The starting design is a 79-residue minibinder made of two helices joined by a loop, and it has no reliably defined position on its target, a putative polyhydroxyalkanoic acid system protein (PHA_gran_rgn) from Hyphomicrobiales. All structures here are computed models, and the binding outcomes are predictions drawn from them rather than measurements.

Target sequence: MSKPIIIVIPHQLGRAEAGRRLKSGLAGIETTLRDKLPILEQTWTEDHLEFRIRLFGYATGGSIDVEDDAVRLLVQLPWPLAVLASKATALIQKQGRTMLEKK

Starting binder: NEKEKEEEKEVIEEAIKVVEKQLEKQIKIAKEVMKKNKGSPDAPLMAAIVLVKGIIKAIATGIAIILKKLEEIRKKYNQ

Backbone model:
């Protein structure tokens, strides 16, 4: 069973402002990555983003959920990279906890 | 054949290591974004954007490595 990469990033901006900033920050990603990611689709539904990546005949995707105090990112890894999901999630959560702490 | 299968396994293992290093690199970049924007309420979201872009880039790199090198192996053993 393949596990996705799951990342939780805390914030204190509130859902509406966090959603606006994520939408703005990711708006140009299709254009910026077009030469490397010829097909990248994004669909926003209020506080939920779905994205899909088609690359060299492979397809994968993920989602972003925006909450009042956190952003929840989920990314599916295509085979054979799926074996990295548990390790990548653990590494990102360990480093992300340190990275996301406020002083 | 067994030789071909072993080479394919090595390519997959190499690609996994490359993607792992790319993920570590992108996490460090996101950490620096947090550090440079310390005190800003935007810093967590700026880091999140960097991480999303970095993860997508790492996936693309890994897939490209696997497809290119596996095709080279197939040509080697079919020619």
């Amino acid at each position: 069973m393949s596990k996705p990469i799951i990342i939780v990033i805390p914030h204190q901006l509130g859902r509406a402002e966090a959603g606006r900033r994520l939408k703005s920050g990711l708006a140009g990603i299709e254009t910026t990555l077009r030469d490397k990611l010829p097909i990248l689709e994004q669909t926003w539904t209020e506080d939920h983003l779905e994205f899909r990546i088609r690359l060299f005949g492979y397809a994968t995707g993920g989602s972003i959920d925006v909450e009042d105090d956190a952003v929840r990112l989920l990314v599916q890894l295509p085979w054979p990279l799926a074996v990295l999901a548990s390790k990548a999630t653990a590494l990102i959560q360990k480093q992300g906890r340190t990275m996301l702490e406020k002083k | 054949n067994e030789k071909e299968k072993e080479e394919e396994k090595e390519v997959i293992e190499e690609a996994i290591k490359v993607v792992e290093k790319q993920l570590e690199k992108q996490i460090k970049i996101a950490k620096e974004v947090m550090k440079k924007n310390k005190g800003s309420p935007d810093a967590p979201l700026m880091a999140a954007i960097v991480l999303v872009k970095g993860i997508i880039k790492a996936i693309a790199t890994g897939i490209a490595i696997i497809l290119k090198k596996l095709e080279e192996i197939r040509k080697k053993y079919n020619q």

## Round 1

If I27F, I56V, I63P and A64V are introduced, the predicted verdict for binding is impairment. Neither version settles on the target, so there are no dependable contacts to compare. Proline at binder position 63 may disturb the second helix. The starting design remains the current lead.

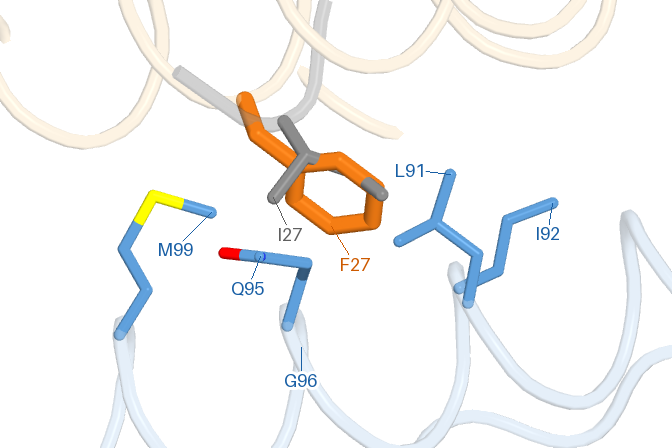
I27F near target Leu91, Ile92, Gln95 and Met99, with the old side chain gray, the new one orange and target residues blue. Each close-up shows one of several predicted models, with close polar atoms joined by dashes; the text follows the consensus of the predictions, so the two can differ.

## Round 2

The computed effect of L23I, L51D, I59V and I63V, judged against the current lead, is a reduction in binding. Placement stays uncertain, leaving the cause open. Chemically, the swaps trim two hydrophobic side chains in the binder's second helix and replace a third with a charge.

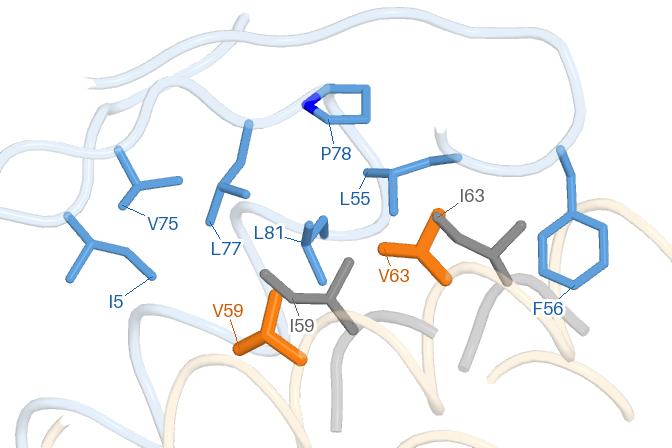
I63V and I59V with target Leu55, Phe56, Val75, Leu77, Pro78 and Leu81.

## Round 3

The entry for I16L, E20R, A30G and I49L lists their predicted effect as unfavorable. The binder still finds no definite seat, so contacts offer no explanation, although glycine at its position 30 could loosen the first helix.

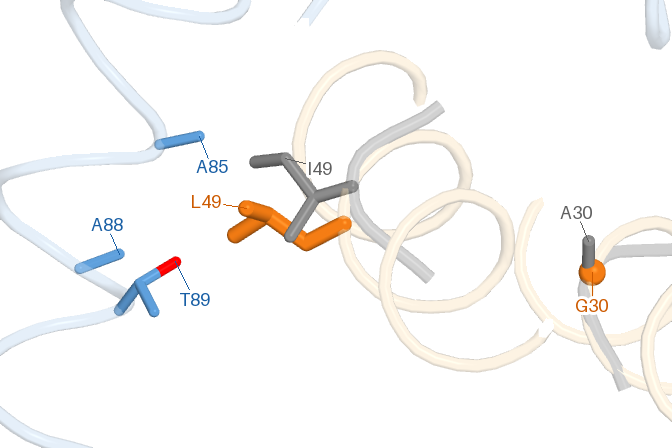
I49L and A30G near target Ala85, Ala88 and Thr89, with the old binder overlaid on the new pose.

## Round 4

With K38P, V52Y, I63M and L67N in place, the target is predicted to be engaged far better than by the current lead. A defined complex appears. Binder Tyr52 nestles among target Leu26, Ile29, Leu49, Phe51, Ile64 and Leu73 and hydrogen-bonds to Gln42, a setting suited to an aromatic ring with a polar tip. The binder's flexible Met63 lies against target Leu55, Tyr58, Pro78, Pro80 and Leu81.

Binder Asn67 meets target Phe56, while Pro38 in the binder's loop makes no lasting contact. Tyr52 and Met63 look like anchors, but no swap is isolated here. All four are carried forward.

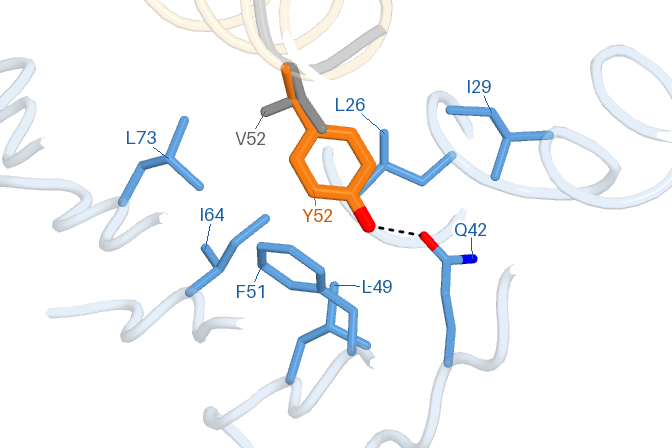
V52Y among target Leu26, Ile29, Gln42, Leu49, Phe51, Ile64 and Leu73.

## Round 5

Combining P41L, A48W, A64W and N67V yields a binder expected to grip far less firmly than the current lead. The defined pose dissolves. Previously, binder Pro41 touched target Leu13, binder Ala48 touched target Ile9, and binder Ala64 and Asn67 met target Phe56. Two tryptophans may simply be too bulky for spaces that held alanines.

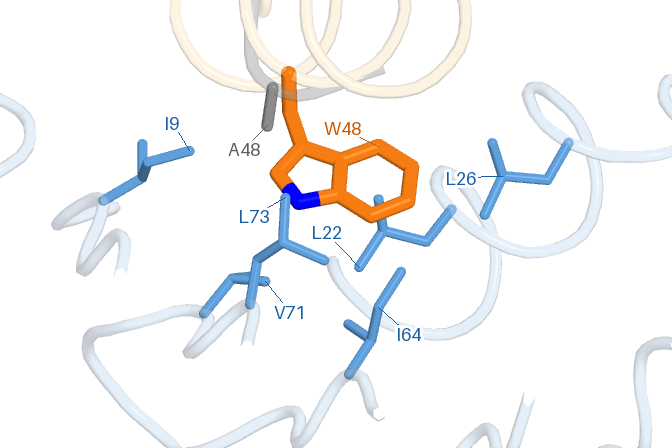
A48W overlaid on the earlier pose, near target Ile9, Leu22, Leu26 and Val71.

## Round 6

If A48V is introduced alone, the modelled verdict is improvement. Binder Ala48 reached only target Ile9, whereas valine also reaches Leu22 and Val71. Two extra methyl groups appear to fill a small hydrophobic hollow, outweighing the lost contact between binder Leu45 and target His11. Val48 joins the current lead.

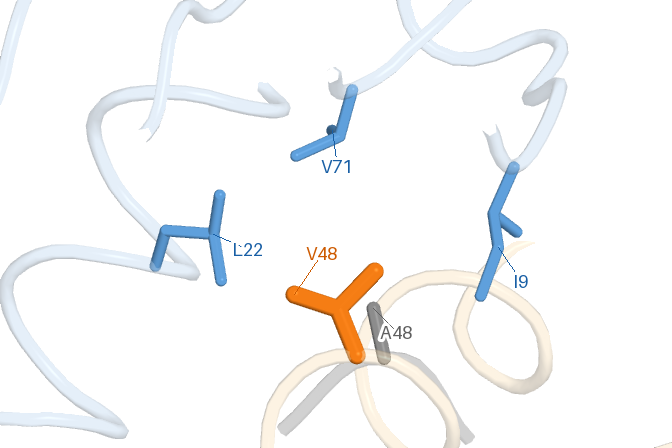
A48V with target Ile9, Leu22 and Val71.

## Round 7

The predicted effect of E13K, I16V, I27L and L70W is an improvement on the current lead. Binder Leu70 had no consistent partner, but tryptophan rests against target Trp79 and Pro80, good company for a broad aromatic ring. Binder Leu27 retains target Leu91, Ile92 and Gln95, binder Val16 keeps target Leu84 but drops Val83, and position 13 stays off the interface.

Elsewhere, binder Ala30 gains target Met99 and binder Tyr52 loses target Leu73. Trp70 is a plausible contributor, though the credit cannot be divided. All four swaps are kept.

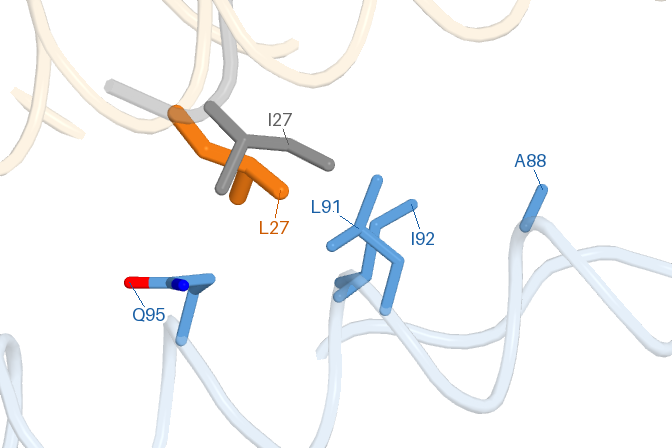
I27L with target Ala88, Leu91, Ile92 and Gln95.

## Round 8

For I49L, Y52A, K57I and N67K, the computed entry is strongly unfavorable. Shrinking binder Tyr52 to alanine gives up its hydrogen bond and its whole set of neighbors, leaving it only target Leu73. Binder Leu49 adds target Ile29, position 57 moves from target Leu37 to Leu33, and Lys67 retains target Phe56. The emptied tyrosine pocket is the likeliest cause.

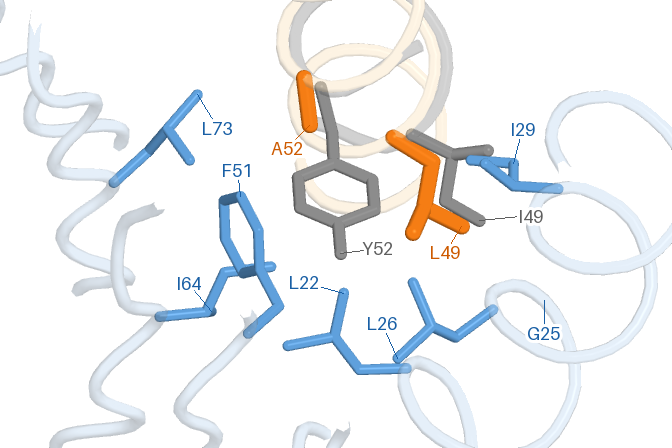
Y52A and I49L with target Leu22, Leu26, Ile29, Phe51, Ile64 and Leu73.

## Round 9

With E4L in place, the target is engaged about as well as by the current lead, according to the prediction. Neither side chain holds a contact from this end of the first helix, so the added hydrophobic surface has no partner. Binder Val16 slips off target Leu84 at no evident cost. The swap is not kept.

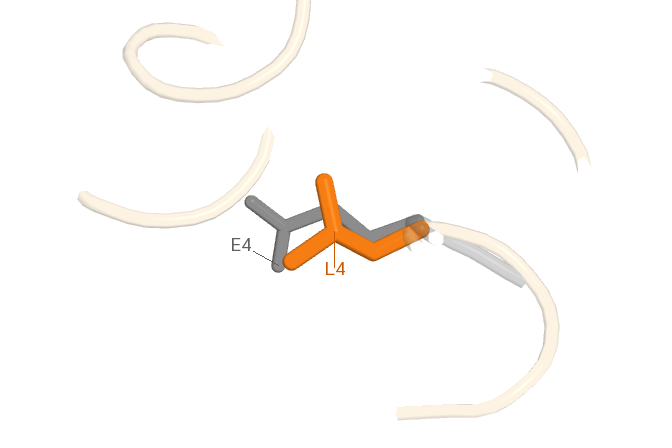
E4L, with no target residue close enough to be drawn.

## Round 10

Together, L23M, E24F, M34H and L45Y yield a weaker predicted grip than the current lead has. Contacts grow along the binder's first helix: Met23 reaches target Ile5 and Ile92, Phe24 adds target Ile92 and Gln95, and His34 hydrogen-bonds to the backbone of target Pro10. However, binder Tyr45 trades target Leu13 and Ala18 for Leu22, and binder Ala30, Pro41 and Ile49 each lose a partner. The larger side chains may unsettle the existing fit.

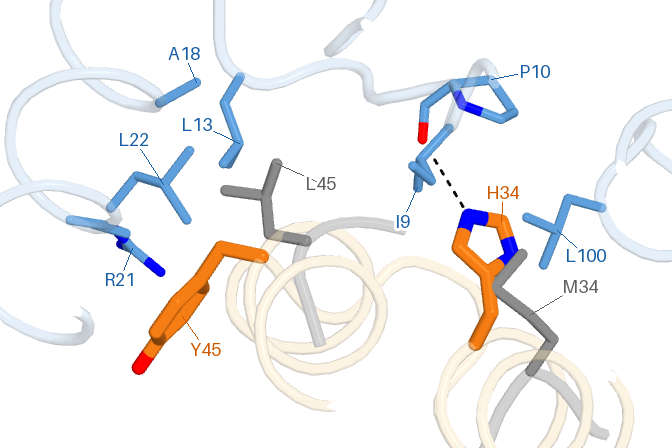
L45Y and M34H with target Pro10, Leu13, Ala18, Arg21, Leu22 and Leu100.

## Round 11

If A30D, K53R, I56M and A60P are introduced, the computed verdict is impairment. Binder Asp30 only grazes target Met99, where alanine sat snugly, and binder Arg53 keeps target Ile29. Binder Met56 exchanges target Leu40 for Leu37 and Phe51, while position 60 shifts from target Pro38 to Lys36 and Leu37. A mid-helix proline and a charge beside methionine are both plausible liabilities.

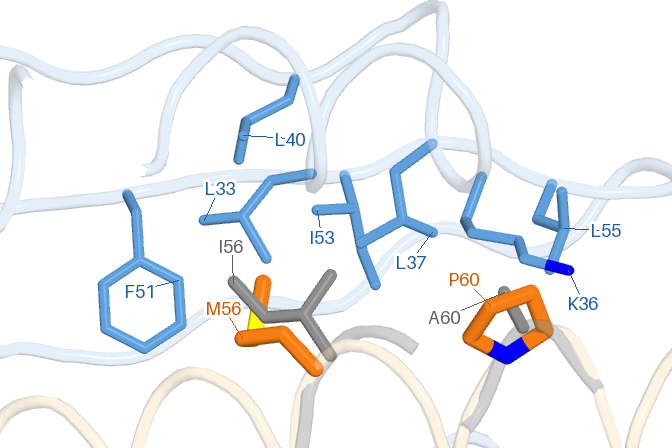
I56M and A60P with target Lys36, Leu37, Leu40, Phe51 and Ile53.

## Round 12

Judged against the current lead, E20I, L27H, L45M and N67Y reduce predicted binding. Binder Ile20 finds target Ala88, binder Met45 adds target His11, Leu22 and Val71, and binder Tyr67 stays on target Phe56. Binder His27 hydrogen-bonds to the backbone of target Gln95 but abandons Leu91 and Ile92. That lost hydrophobic cover may outweigh the gains.

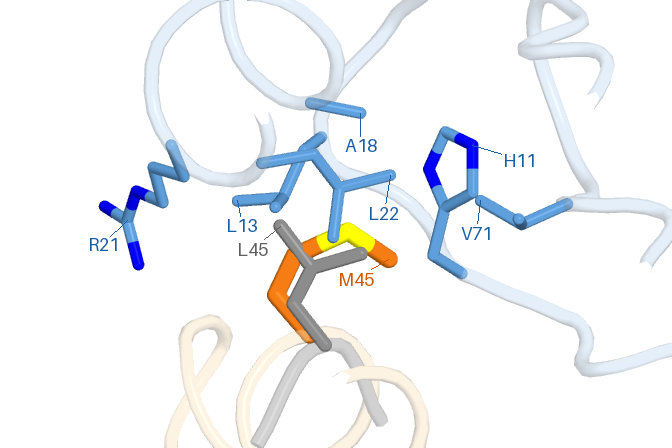
L45M with target His11, Leu13, Ala18, Arg21, Leu22 and Val71.

## Round 13

The entry for S40D, V48R, I56Y and W70F lists a large predicted loss. The pose shifts, and the salt bridge from binder Asp42 to target Arg21 breaks. Binder Arg48 leaves the valine's hollow and merely brushes target Met99, Leu100 and Lys102, suggesting that the hollow cannot take a long, charged side chain. Binder Tyr56 moves from target Leu40 and Ile53 to Lys36 and Phe56, binder Phe70 keeps only target Trp79, and position 40 remains unpartnered.

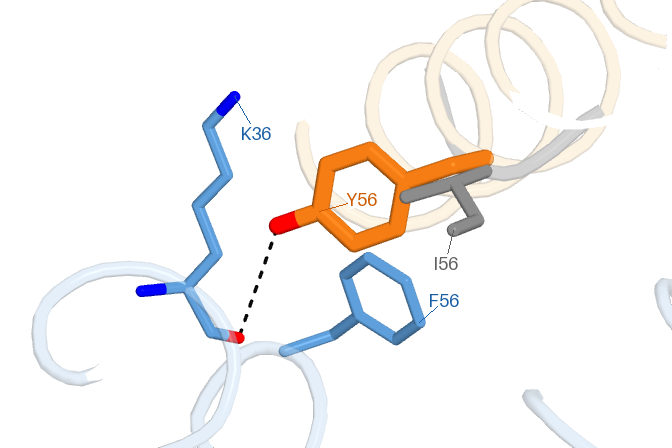
I56Y near target Lys36 and Phe56, with the old binder overlaid on the new pose.

## Round 14

With V16I, L27I, V48K and M63I in place, modelled engagement is far worse than with the current lead. No dependable pose survives. Binder positions 16 and 27 return to isoleucine, a mild chemical change. More suspect are a lysine aimed at target Ile9, Leu22 and Val71, and a branched isoleucine replacing the far-reaching binder Met63.

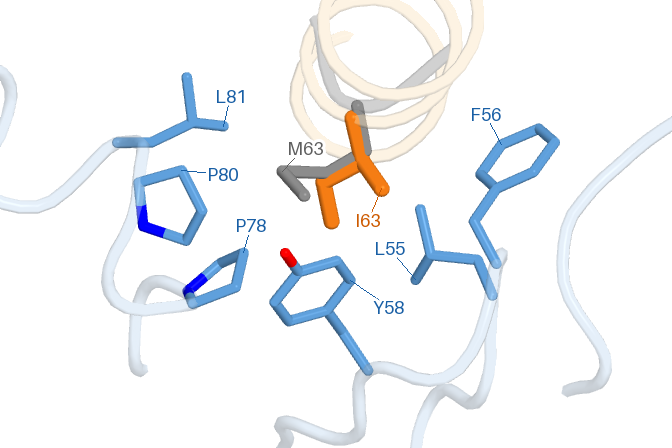
M63I overlaid on the earlier pose, with target Leu55, Phe56, Tyr58, Pro78, Pro80 and Leu81.

## Round 15

Introducing L23K, L27M, P44E and N67Y yields a binder predicted to hold far less firmly. Its placement becomes uncertain. In the current lead, binder Leu23 skims target Ala88, binder Pro44 fits against target Pro10 and His11, and binder Leu27 and Asn67 flank the site. New charges at positions 23 and 44 may be costly so close to the target, but the cause is unresolved.

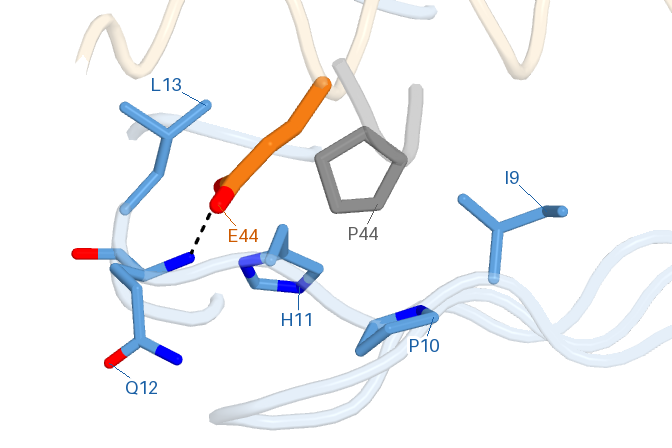
P44E near target Ile9, Pro10, His11, Gln12 and Leu13.

## Round 16

If V19Y is introduced, the predicted verdict is essentially no change. Binder Val19 touches target Leu81 and Leu84; tyrosine keeps Leu81 and exchanges Leu84 for Leu77 and Ala85. Binder Ala30 and Ala60 each lose a contact. The ring seems to be accommodated without net benefit, and valine stays.

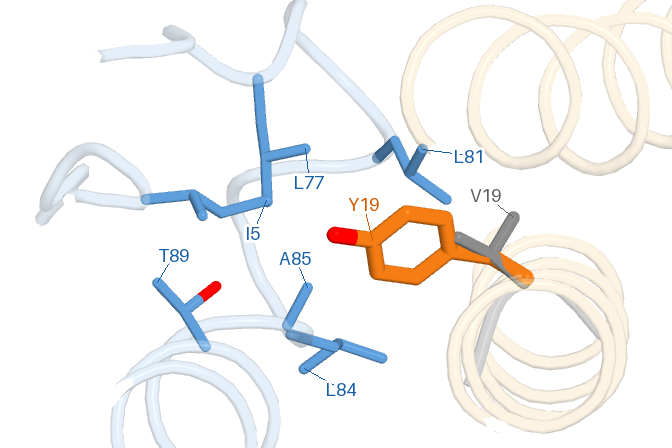
V19Y with target Leu77, Leu81, Leu84 and Ala85.

## Round 17

The computed effect of M63F, relative to the current lead, is reduced binding. Phenylalanine retains target Leu55, Tyr58, Pro78 and Leu81 but misses Phe56 and Pro80. Binder Ile59 also trades target Pro78 for Thr60, and binder Ile12 gains target Pro80. This single swap suggests that methionine follows the uneven pocket more closely than a rigid ring does.

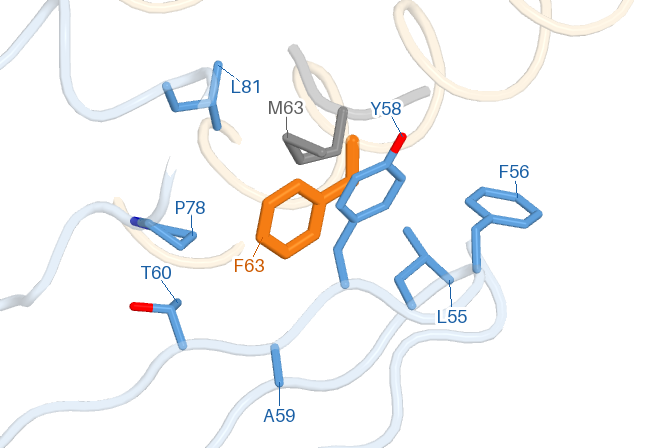
M63F with target Leu55, Phe56, Tyr58, Pro78 and Leu81.

## Round 18

For E24D, A30R, Y52H and N67D, the predicted entry is strongly unfavorable. The binder loses its defined seat. Its positions 24, 30 and 67 had met target Leu91, Met99 and Phe56, none of which offers a complementary charge. Histidine at binder position 52 is smaller and more polar than tyrosine and probably underfills that pocket, though its share is unknown.

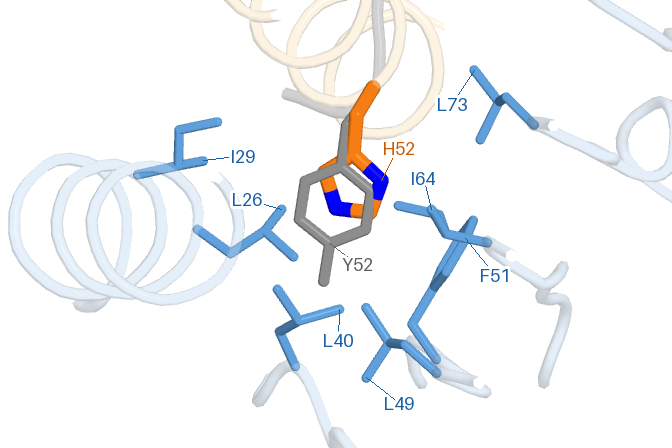
Y52H with target Leu26, Ile29, Leu49, Phe51, Ile64 and Leu73.

## Round 19

With I12N in place, the target is predicted to be engaged worse than by the current lead. Both side chains only graze target Pro80, and binder Val16 gains target Leu81, so the contacts do not explain the decline. Asparagine's lower preference for helices might contribute.

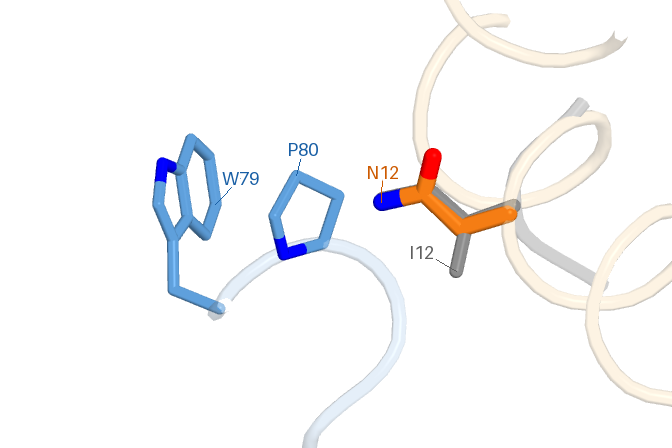
I12N near target Trp79 and Pro80.

## The final design

The best design overall comes from round 7 and carries E13K, I16V, I27L, K38P, A48V, V52Y, I63M, L67N and L70W. It has a well-defined modelled interface and is predicted to bind far better than the start.

Final binder: NEKEKEEEKEVIKEAVKVVEKQLEKQLKIAKEVMKKNPGSPDAPLMAVIVLYKGIIKAIATGMAIINKKWEEIRKKYNQ

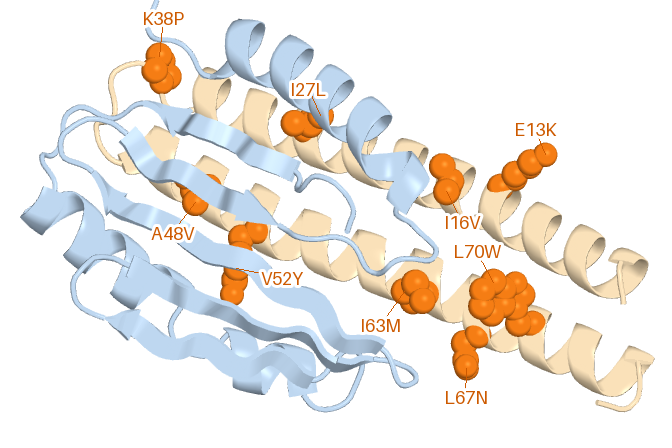
The whole final complex, with the target pale blue, the binder pale orange and side chains that differ from the start as orange spheres.

## What this target wants

The predictions favor a largely hydrophobic interface carried by the binder's second helix. Position 48 suits a compact valine against target Ile9, Leu22 and Val71, and position 63 suits flexible methionine over phenylalanine between target Leu55 and Leu81. Single swaps support both preferences.

Grouped swaps point to tyrosine at binder position 52, filling the pocket around target Phe51 and bonding to Gln42, and to tryptophan at 70 against target Trp79 and Pro80. Supporting contacts come from a hydrophobic residue at binder position 27 against target Leu91 and Ile92, and from binder Asp42 paired with target Arg21.

The same predictions argue against charge or great bulk at binder position 48, smaller residues at 52, asparagine at 12 and prolines in the middle of the second helix. Extra hydrophobic bulk at positions 4 and 19 brings no computed gain, so the fit of a side chain appears to matter more than its size.